Researcher: This site mixes greasy side chains with charged ones and exposed backbone, so a binder must cover nonpolar surface without stranding polar groups away from water. The target is a class II aldolase/adducin N-terminal domain-containing protein from Rhabditomorpha, and the binder is a nanobody.

Target sequence: MEKDEGEGSGSECVIHTHSKSANFITQLIKSDTFEISHQEYIKGIYDPFSGKALKYSDTLTIPIIENMPSESQLLEPIRGVLENHPQAIAVLVRNHGLFVWGPTWESTKIMTECIDYLLELAIEMEKMSIPLVKEGGFEKEDNLSEKMRTLLFSDVASV

Starting nanobody: QVQLAESGGGLVQPGGSLRLSCSASGGFFGAFSMGWYRQAPGKQRELVASIGGVPDDSTNYADSVKGRFTISRDNVEKRVYLEMNNLKPEDTAVYYCNAKRVLLEYWGQGTQVTVSS

The predicted pose of the binder on its target:
């Protein structure tokens, strides 16, 4: 179910959905954040600091908050997300759904669709024990990868 | 938490000019829609001018100030300005800086502008 709540007369739009994927992912992820990287649909998400789309290799981070008996009681927790995570463009609510915000209805709708796809994908990845976040640090990857190359091939050209 | 502080108010003769400044501290500034509101004695607070946050920086003005007032912002210095030209007695009010994003809304303390001969 898609519901427009608090659509501002200015530059702000909020979409709230009771997507099954959003609900289910919050039961699989025990931490207070959902993170995923190296997925093409991340490029549909805008960084509110720069106004530019995220890159394939960026980590999308979505805070997760506890559900409340009524949606009006979620206003203060969501305010807290906005204050403590100013780069966030969405929040997951455990066993409930997803809120997404952006500067226009069209961009917010696109981001909601991209996030919902990513959540559905993440559910399947979690079931298969595939890590959602790929390590981006070259030092860690270079250390391990270079050691393996040396052990297996004995020269640099084998990569 | 964003904190807003206005400056630049004062007494000016009709036809004169003033420049209001609003500085922001704390929190992220660039995504906030910024605005100037005013409240004359016995009246409701009204929007004077607004300017959108990143990526949209479009401006909007009350009809009573179009062509005379200009809003602008500097995201690096975290400031919003209101250039007020050809001031009239009816522009006399306390002017408030406002920052708004989704559920967040912050106000400054206000600065008095008085236009009289």

Modeller: Structures and effects on binding are all computed here, and none is measured. Numbering runs sequentially along each chain rather than following an antibody scheme.

Researcher: The first candidate has leucine in place of Val54 and arginine in place of Pro55, both in CDR2. Is the binder predicted to become less sticky?

Modeller: Yes, far less sticky in the prediction. Val54 only grazes the target loop from Pro48 to Gly51, while Pro55 rests on target Pro103. The candidate has no reliable pose, so neither mutation can be singled out.

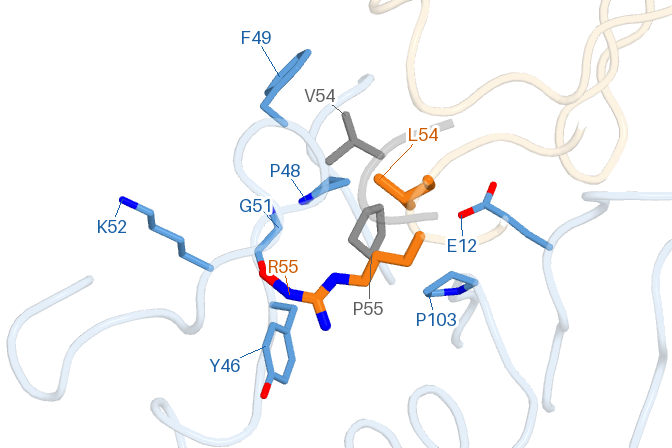
Leucine in place of Val54 and arginine in place of Pro55, with old side chains gray, new ones orange, and target residues including Pro48, Phe49 and Pro103 blue. Dashes in these pictures mark polar contacts in a single prediction; a bond that most other predictions lack is treated as absent in the text.

Researcher: Does aspartate in place of Leu104, in CDR3, push predicted affinity up or down?

Modeller: Down, by a large computed margin. The leucine lies against the target's helical Arg79, Leu82 and Glu83, and with aspartate no dependable pose emerges. Losing nonpolar cover and bringing negative charge near target Glu83 probably both hurt.

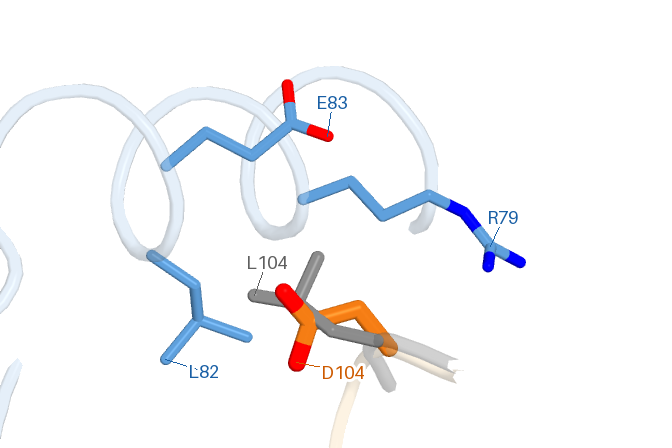
Aspartate in place of Leu104, laid onto the earlier pose beside target Arg79, Leu82 and Glu83.

Researcher: Is isoleucine in place of Gly52 in CDR2, with phenylalanine in place of Val102 in CDR3, favourable for modelled binding?

Modeller: Yes, it is predicted to be favourable, and becomes the incumbent, the design that later candidates build on. Gly52 has no steady contact, whereas Ile52 meets target Pro103 and Thr104. Phe102 keeps valine's contacts with target Leu82 and Trp101, adds Val14 and Ile78, and hydrogen-bonds through its backbone to target Glu12. Both larger side chains plausibly fill vacant space, but the pose also shifts, so the credit cannot be divided.

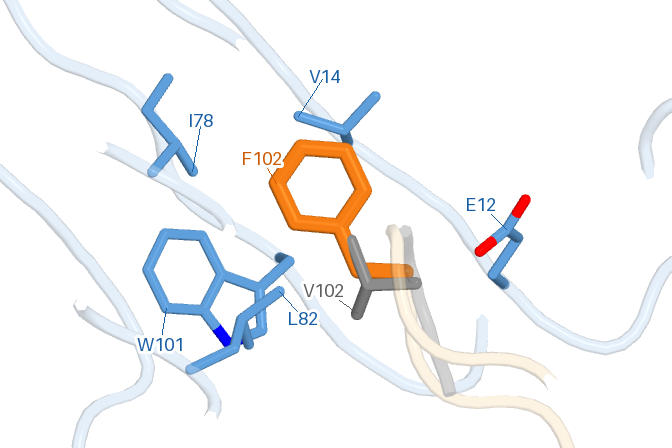
Phenylalanine in place of Val102, with target Glu12, Val14, Ile78, Leu82 and Trp101.

Researcher: With isoleucine in place of Phe28 in CDR1 and methionine in place of Phe102, is the modelled binder less sticky?

Modeller: Yes, it is predicted to be less sticky. Ile28 keeps target Phe49 and Pro86 and adds Pro48, while Met102 has the same partners as phenylalanine. The contacts do not explain the decline.

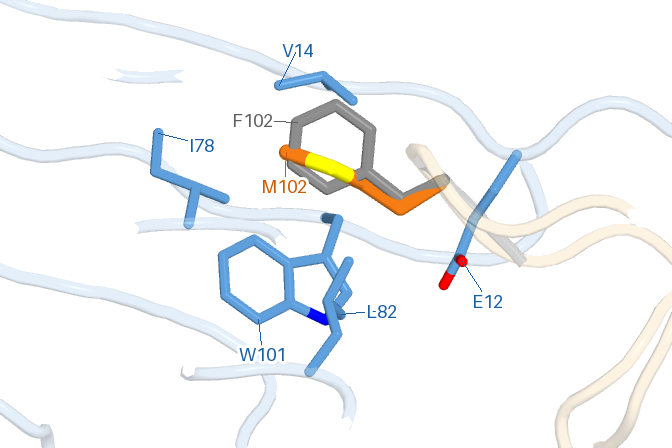
Methionine in place of Phe102, with target Val14, Ile78, Leu82 and Trp101.

Researcher: Which way does computed affinity move with glutamine in place of Asp56 in CDR2 and methionine in place of Phe102?

Modeller: Sharply down, in the prediction. The incumbent sets Asp56 against target Thr104 and Phe102 in the nonpolar pocket by target Trp101, but this candidate cannot be placed with confidence. Met102 holds a pose in the previous candidate, which casts suspicion on the glutamine or the combination.

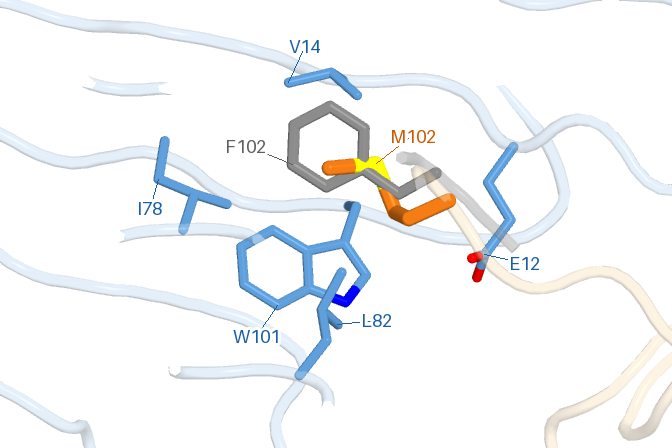
Methionine in place of Phe102, near target Glu12, Leu82 and Trp101.

Researcher: Is tyrosine in place of Phe28, with serine in place of Lys100 in CDR3, expected to favour binding?

Modeller: It is predicted to be about neutral, so the incumbent stays. Either ring at position 28 lies on target Phe49 and Pro86. Lys100 has no steady partner, whereas Ser100 hydrogen-bonds to the backbone of target Gly10, and binder Tyr37 to that of target Ser9. Such bonds may only repay the cost of displacing water.

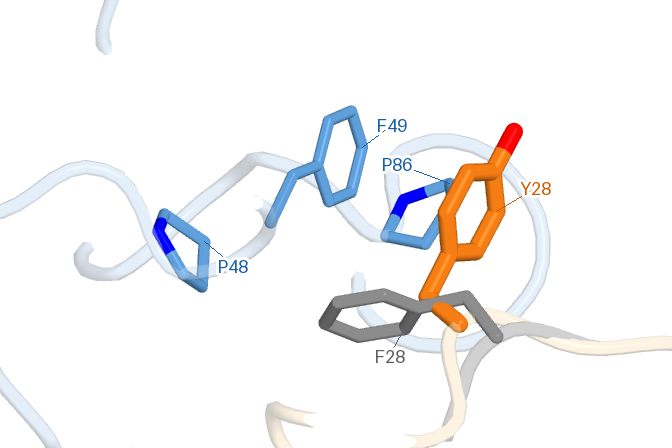
Tyrosine in place of Phe28, with target Pro48, Phe49 and Pro86.

Researcher: Does glycine in place of Leu103, in CDR3, make the modelled binder less sticky?

Modeller: Yes, much less sticky by prediction. Leu103 nestles among target Leu75, Ile78, Arg79 and Leu82, and its backbone hydrogen-bonds to that arginine. Glycine leaves no trustworthy pose, probably because it removes this packing and loosens the loop.

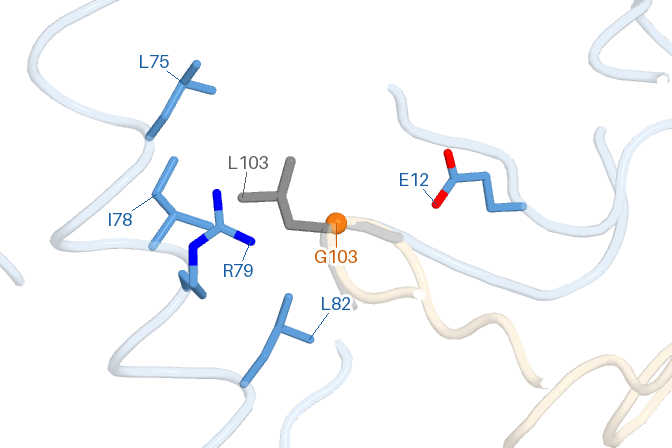
Glycine in place of Leu103, laid onto the earlier pose beside target Leu75, Ile78, Arg79 and Leu82.

Researcher: Do leucine in place of Arg101 and tyrosine in place of Phe102, both in CDR3, raise or lower predicted affinity?

Modeller: They lower the computed affinity greatly. Arg101 hydrogen-bonds to the backbone of target Pro86 and Ala88, which a leucine side chain cannot do, and Leu101 merely brushes target Leu82 and Trp101. The pose shifts, with Tyr102 keeping the pocket contacts but lacking the bond to target Glu12. The missing hydrogen bonds are a plausible cause.

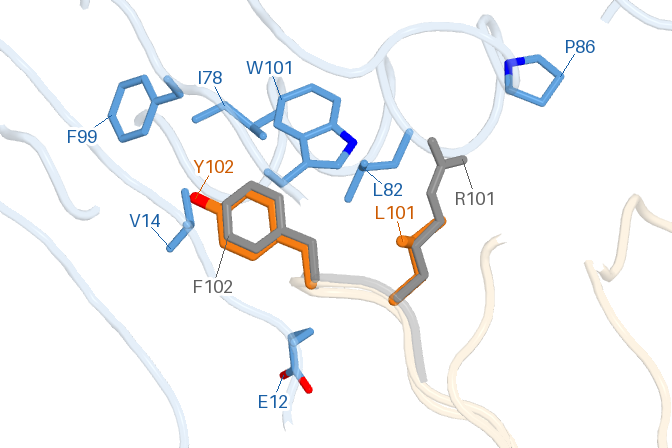
Leucine in place of Arg101 and tyrosine in place of Phe102, with target Glu12, Leu82, Pro86 and Trp101.

Researcher: Is glutamate in place of Asp56, with tyrosine in place of Leu103, favourable for modelled binding?

Modeller: No, it is predicted to be very unfavourable. Asp56 touches target Thr104 and Leu103 fits against the target helix, but the candidate finds no convincing pose. Tyrosine may be too bulky there, though the longer acid could contribute.

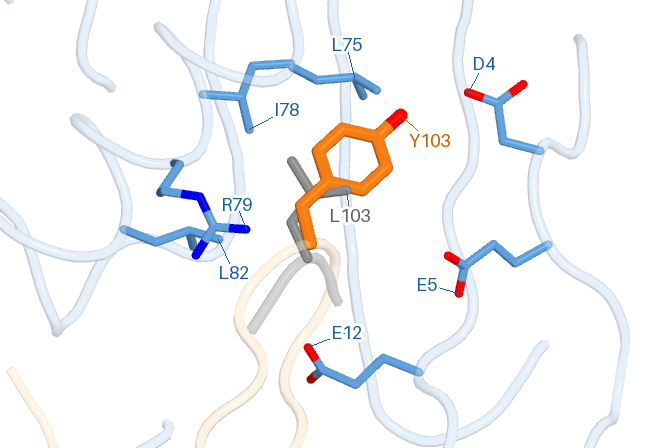
Tyrosine in place of Leu103, with target Leu75, Ile78, Arg79 and Leu82.

Researcher: With leucine in place of Phe28 and tyrosine in place of Phe102, is the binder expected to be less sticky?

Modeller: No, it is predicted to be stickier, and becomes the incumbent. Leu28 keeps target Phe49 and Pro86 and adds Pro48. Tyr102 lies against target Glu12, Val14, Leu82 and Trp101, giving up the Ile78 contact and the backbone bond, while binder Leu104 gains target Arg79. Neither mutation is isolated, but Tyr102 is evidently acceptable here, which points toward Leu101 as the trouble in its earlier pairing.

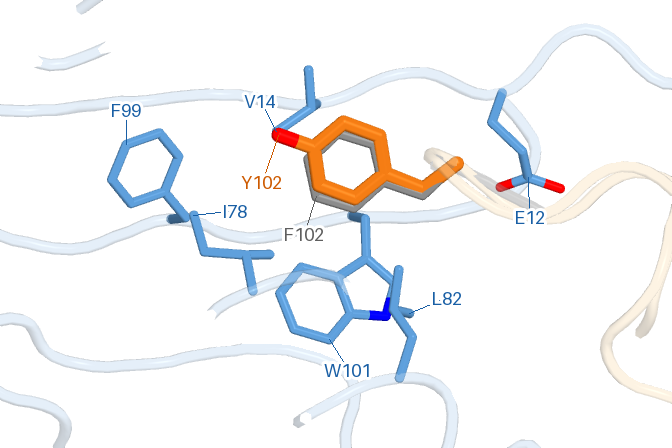
Tyrosine in place of Phe102, with target Glu12, Val14, Leu82 and Trp101.

Researcher: Does computed affinity go up or down with tyrosine in place of Leu103 and phenylalanine in place of Tyr106, both in CDR3?

Modeller: Far down, by prediction. Leu103 is well seated on the target helix, whereas Tyr106 hardly reaches target Glu83, and the candidate has no reliable pose. Both candidates carrying Tyr103 end this way, suggesting that the ring fits poorly, although it never appears alone.

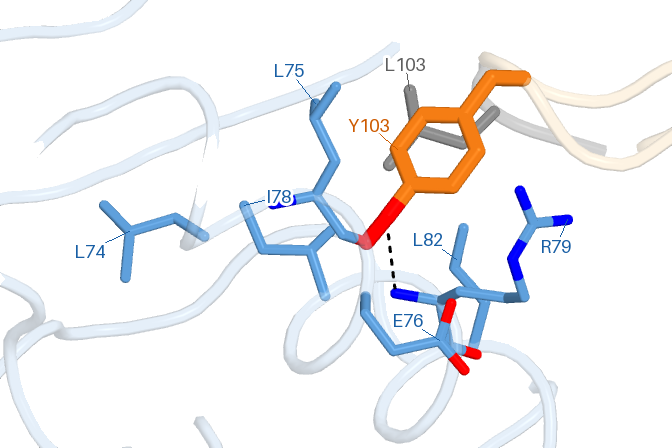
Tyrosine in place of Leu103, near target Leu75, Glu76, Arg79 and Leu82.

Researcher: Is methionine in place of Val54, with tryptophan in place of Leu104, predicted to favour binding?

Modeller: No, it is modelled as strongly unfavourable. In the incumbent, Val54 touches target Pro48 and Gly51, and Leu104 covers target Arg79, Leu82 and Glu83. The candidate's placement is uncertain. Tryptophan might crowd the helix, but methionine cannot be cleared.

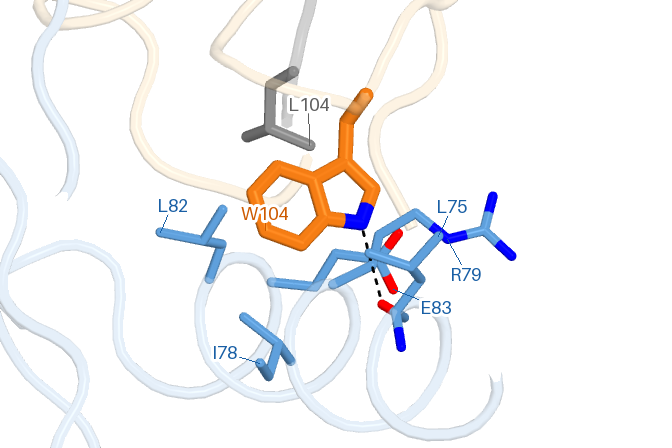
Tryptophan in place of Leu104, with target Arg79, Leu82 and Glu83.

Researcher: With phenylalanine in place of Gly35 in CDR1 and leucine in place of Arg101, does the modelled binder become less sticky?

Modeller: Yes, less sticky in the prediction. Position 35 has no steady target contact either way. Leu101 again forfeits the bonds to the backbone of target Pro86 and Ala88 and only skims target Leu82 and Trp101. That loss is the likelier cause, though Phe35 could act indirectly.

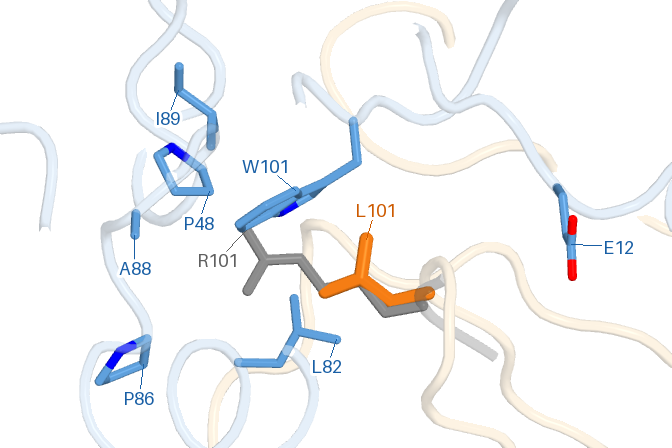
Leucine in place of Arg101, with target Leu82, Pro86, Ala88 and Trp101.

Researcher: Does tyrosine in place of Val54 push predicted affinity up or down?

Modeller: Up, in the prediction, and this becomes the incumbent. Tyr54 keeps valine's contacts with target Pro48 and Gly51 and extends to Tyr46 and Pro103. Binder Pro55 moves from target Gly51 to Ser107, while binder Ala31 and Asp56 lose contacts. This mutation stands alone, and its broad ring probably helps by bridging two target loops.

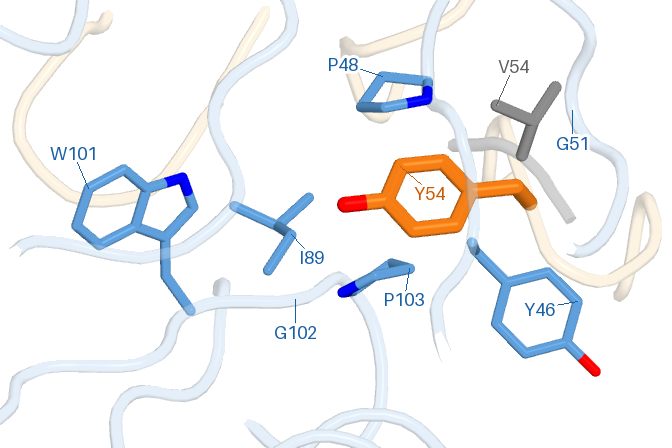
Tyrosine in place of Val54, with target Tyr46, Pro48, Gly51 and Pro103.

Researcher: Is tyrosine in place of Arg101, with phenylalanine in place of Tyr102, favourable for computed binding?

Modeller: No, it is predicted to be highly unfavourable. Tyr101 touches and hydrogen-bonds to target Trp101, abandoning arginine's bonds to target Pro86 and Ala88. Phe102 regains target Ile78 and the backbone bond to Glu12, but binder Ser33 loses its own bond to that glutamate. Since Phe102 serves in an earlier incumbent, losing the arginine seems the main cost.

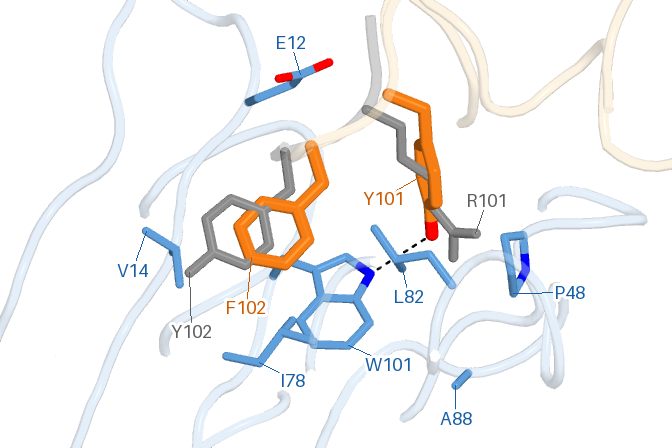
Tyrosine in place of Arg101 and phenylalanine in place of Tyr102, with target Glu12, Ile78, Ala88 and Trp101.

Researcher: With lysine in place of Tyr54, is the binder predicted to be less sticky?

Modeller: Yes, far less sticky as modelled. Lys54 retains only target Gly51, losing Tyr46, Pro48 and Pro103, and binder Pro55 leaves target Ser107. A flexible, charged chain is probably a poor substitute for a flat face among those rings.

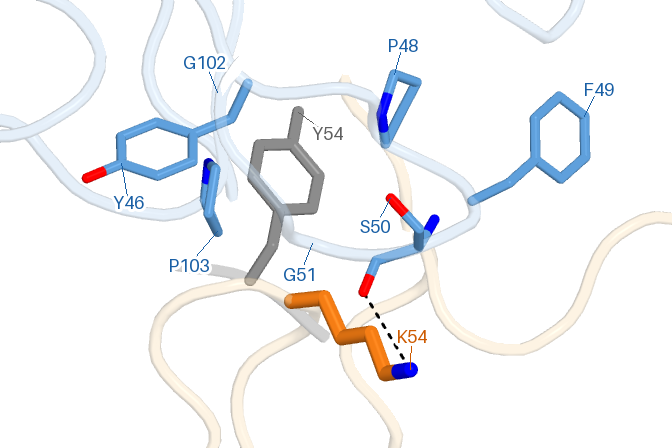
Lysine in place of Tyr54, with target Tyr46, Pro48, Gly51 and Pro103.

Researcher: Do glycine in place of Tyr54 and phenylalanine in place of Tyr102 send expected affinity up or down?

Modeller: Steeply down, by prediction. Gly54 scarcely reaches target Tyr46 and Pro103, and binder Pro55 again leaves target Ser107. Phe102 recovers target Ile78 and the bond to Glu12, so the missing ring at position 54 is the likelier cause.

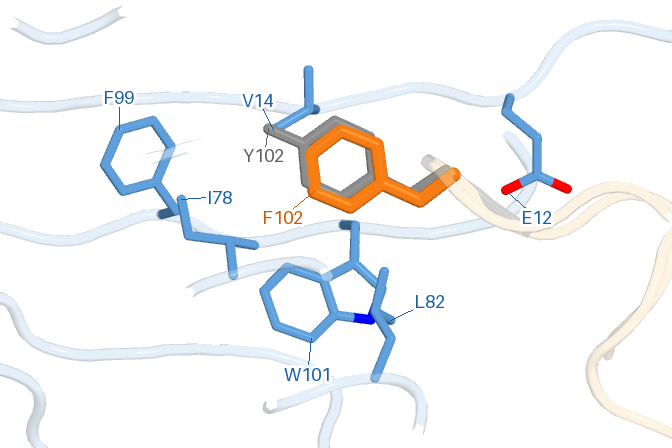
Phenylalanine in place of Tyr102, with target Glu12, Val14, Ile78, Leu82 and Trp101.

Researcher: Which design comes out best overall?

Modeller: The one with leucine in place of Phe28, isoleucine in place of Gly52, and tyrosine in place of both Val54 and Val102. It is predicted to bind far better than the start, and its interface is modelled with confidence.

Final nanobody: QVQLAESGGGLVQPGGSLRLSCSASGGLFGAFSMGWYRQAPGKQRELVASIIGYPDDSTNYADSVKGRFTISRDNVEKRVYLEMNNLKPEDTAVYYCNAKRYLLEYWGQGTQVTVSS

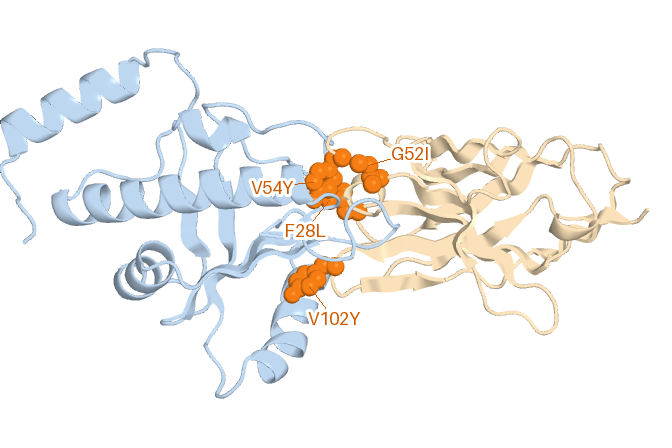
The whole final complex, with the target pale blue, the binder pale orange, and side chains that differ from the start as orange spheres.

Researcher: What does this target want from a binder?

Modeller: The predictions favour a CDR3 that combines a polar anchor with fitted nonpolar packing. Binder Arg101 donates hydrogen bonds to the backbone of target Pro86 and Ala88. An aromatic ring at binder position 102 sits against target Val14, Leu82 and Trp101, and leucines at 103 and 104 cover the target helix.

In CDR2 they favour tyrosine at 54, spanning target Tyr46, Pro48 and Pro103, the only gain traced to a single mutation. Binder Ile52 and Leu28 supply nonpolar contact with target prolines, though each arrives alongside a mutation at 102.

The predictions argue against glycine at 103, aspartate at 104 and lysine at 54. With less certainty, because the mutations come in pairs, they also discourage replacing Arg101, putting methionine at 102, stripping the side chain from 54, or setting large aromatic rings at 103 and 104.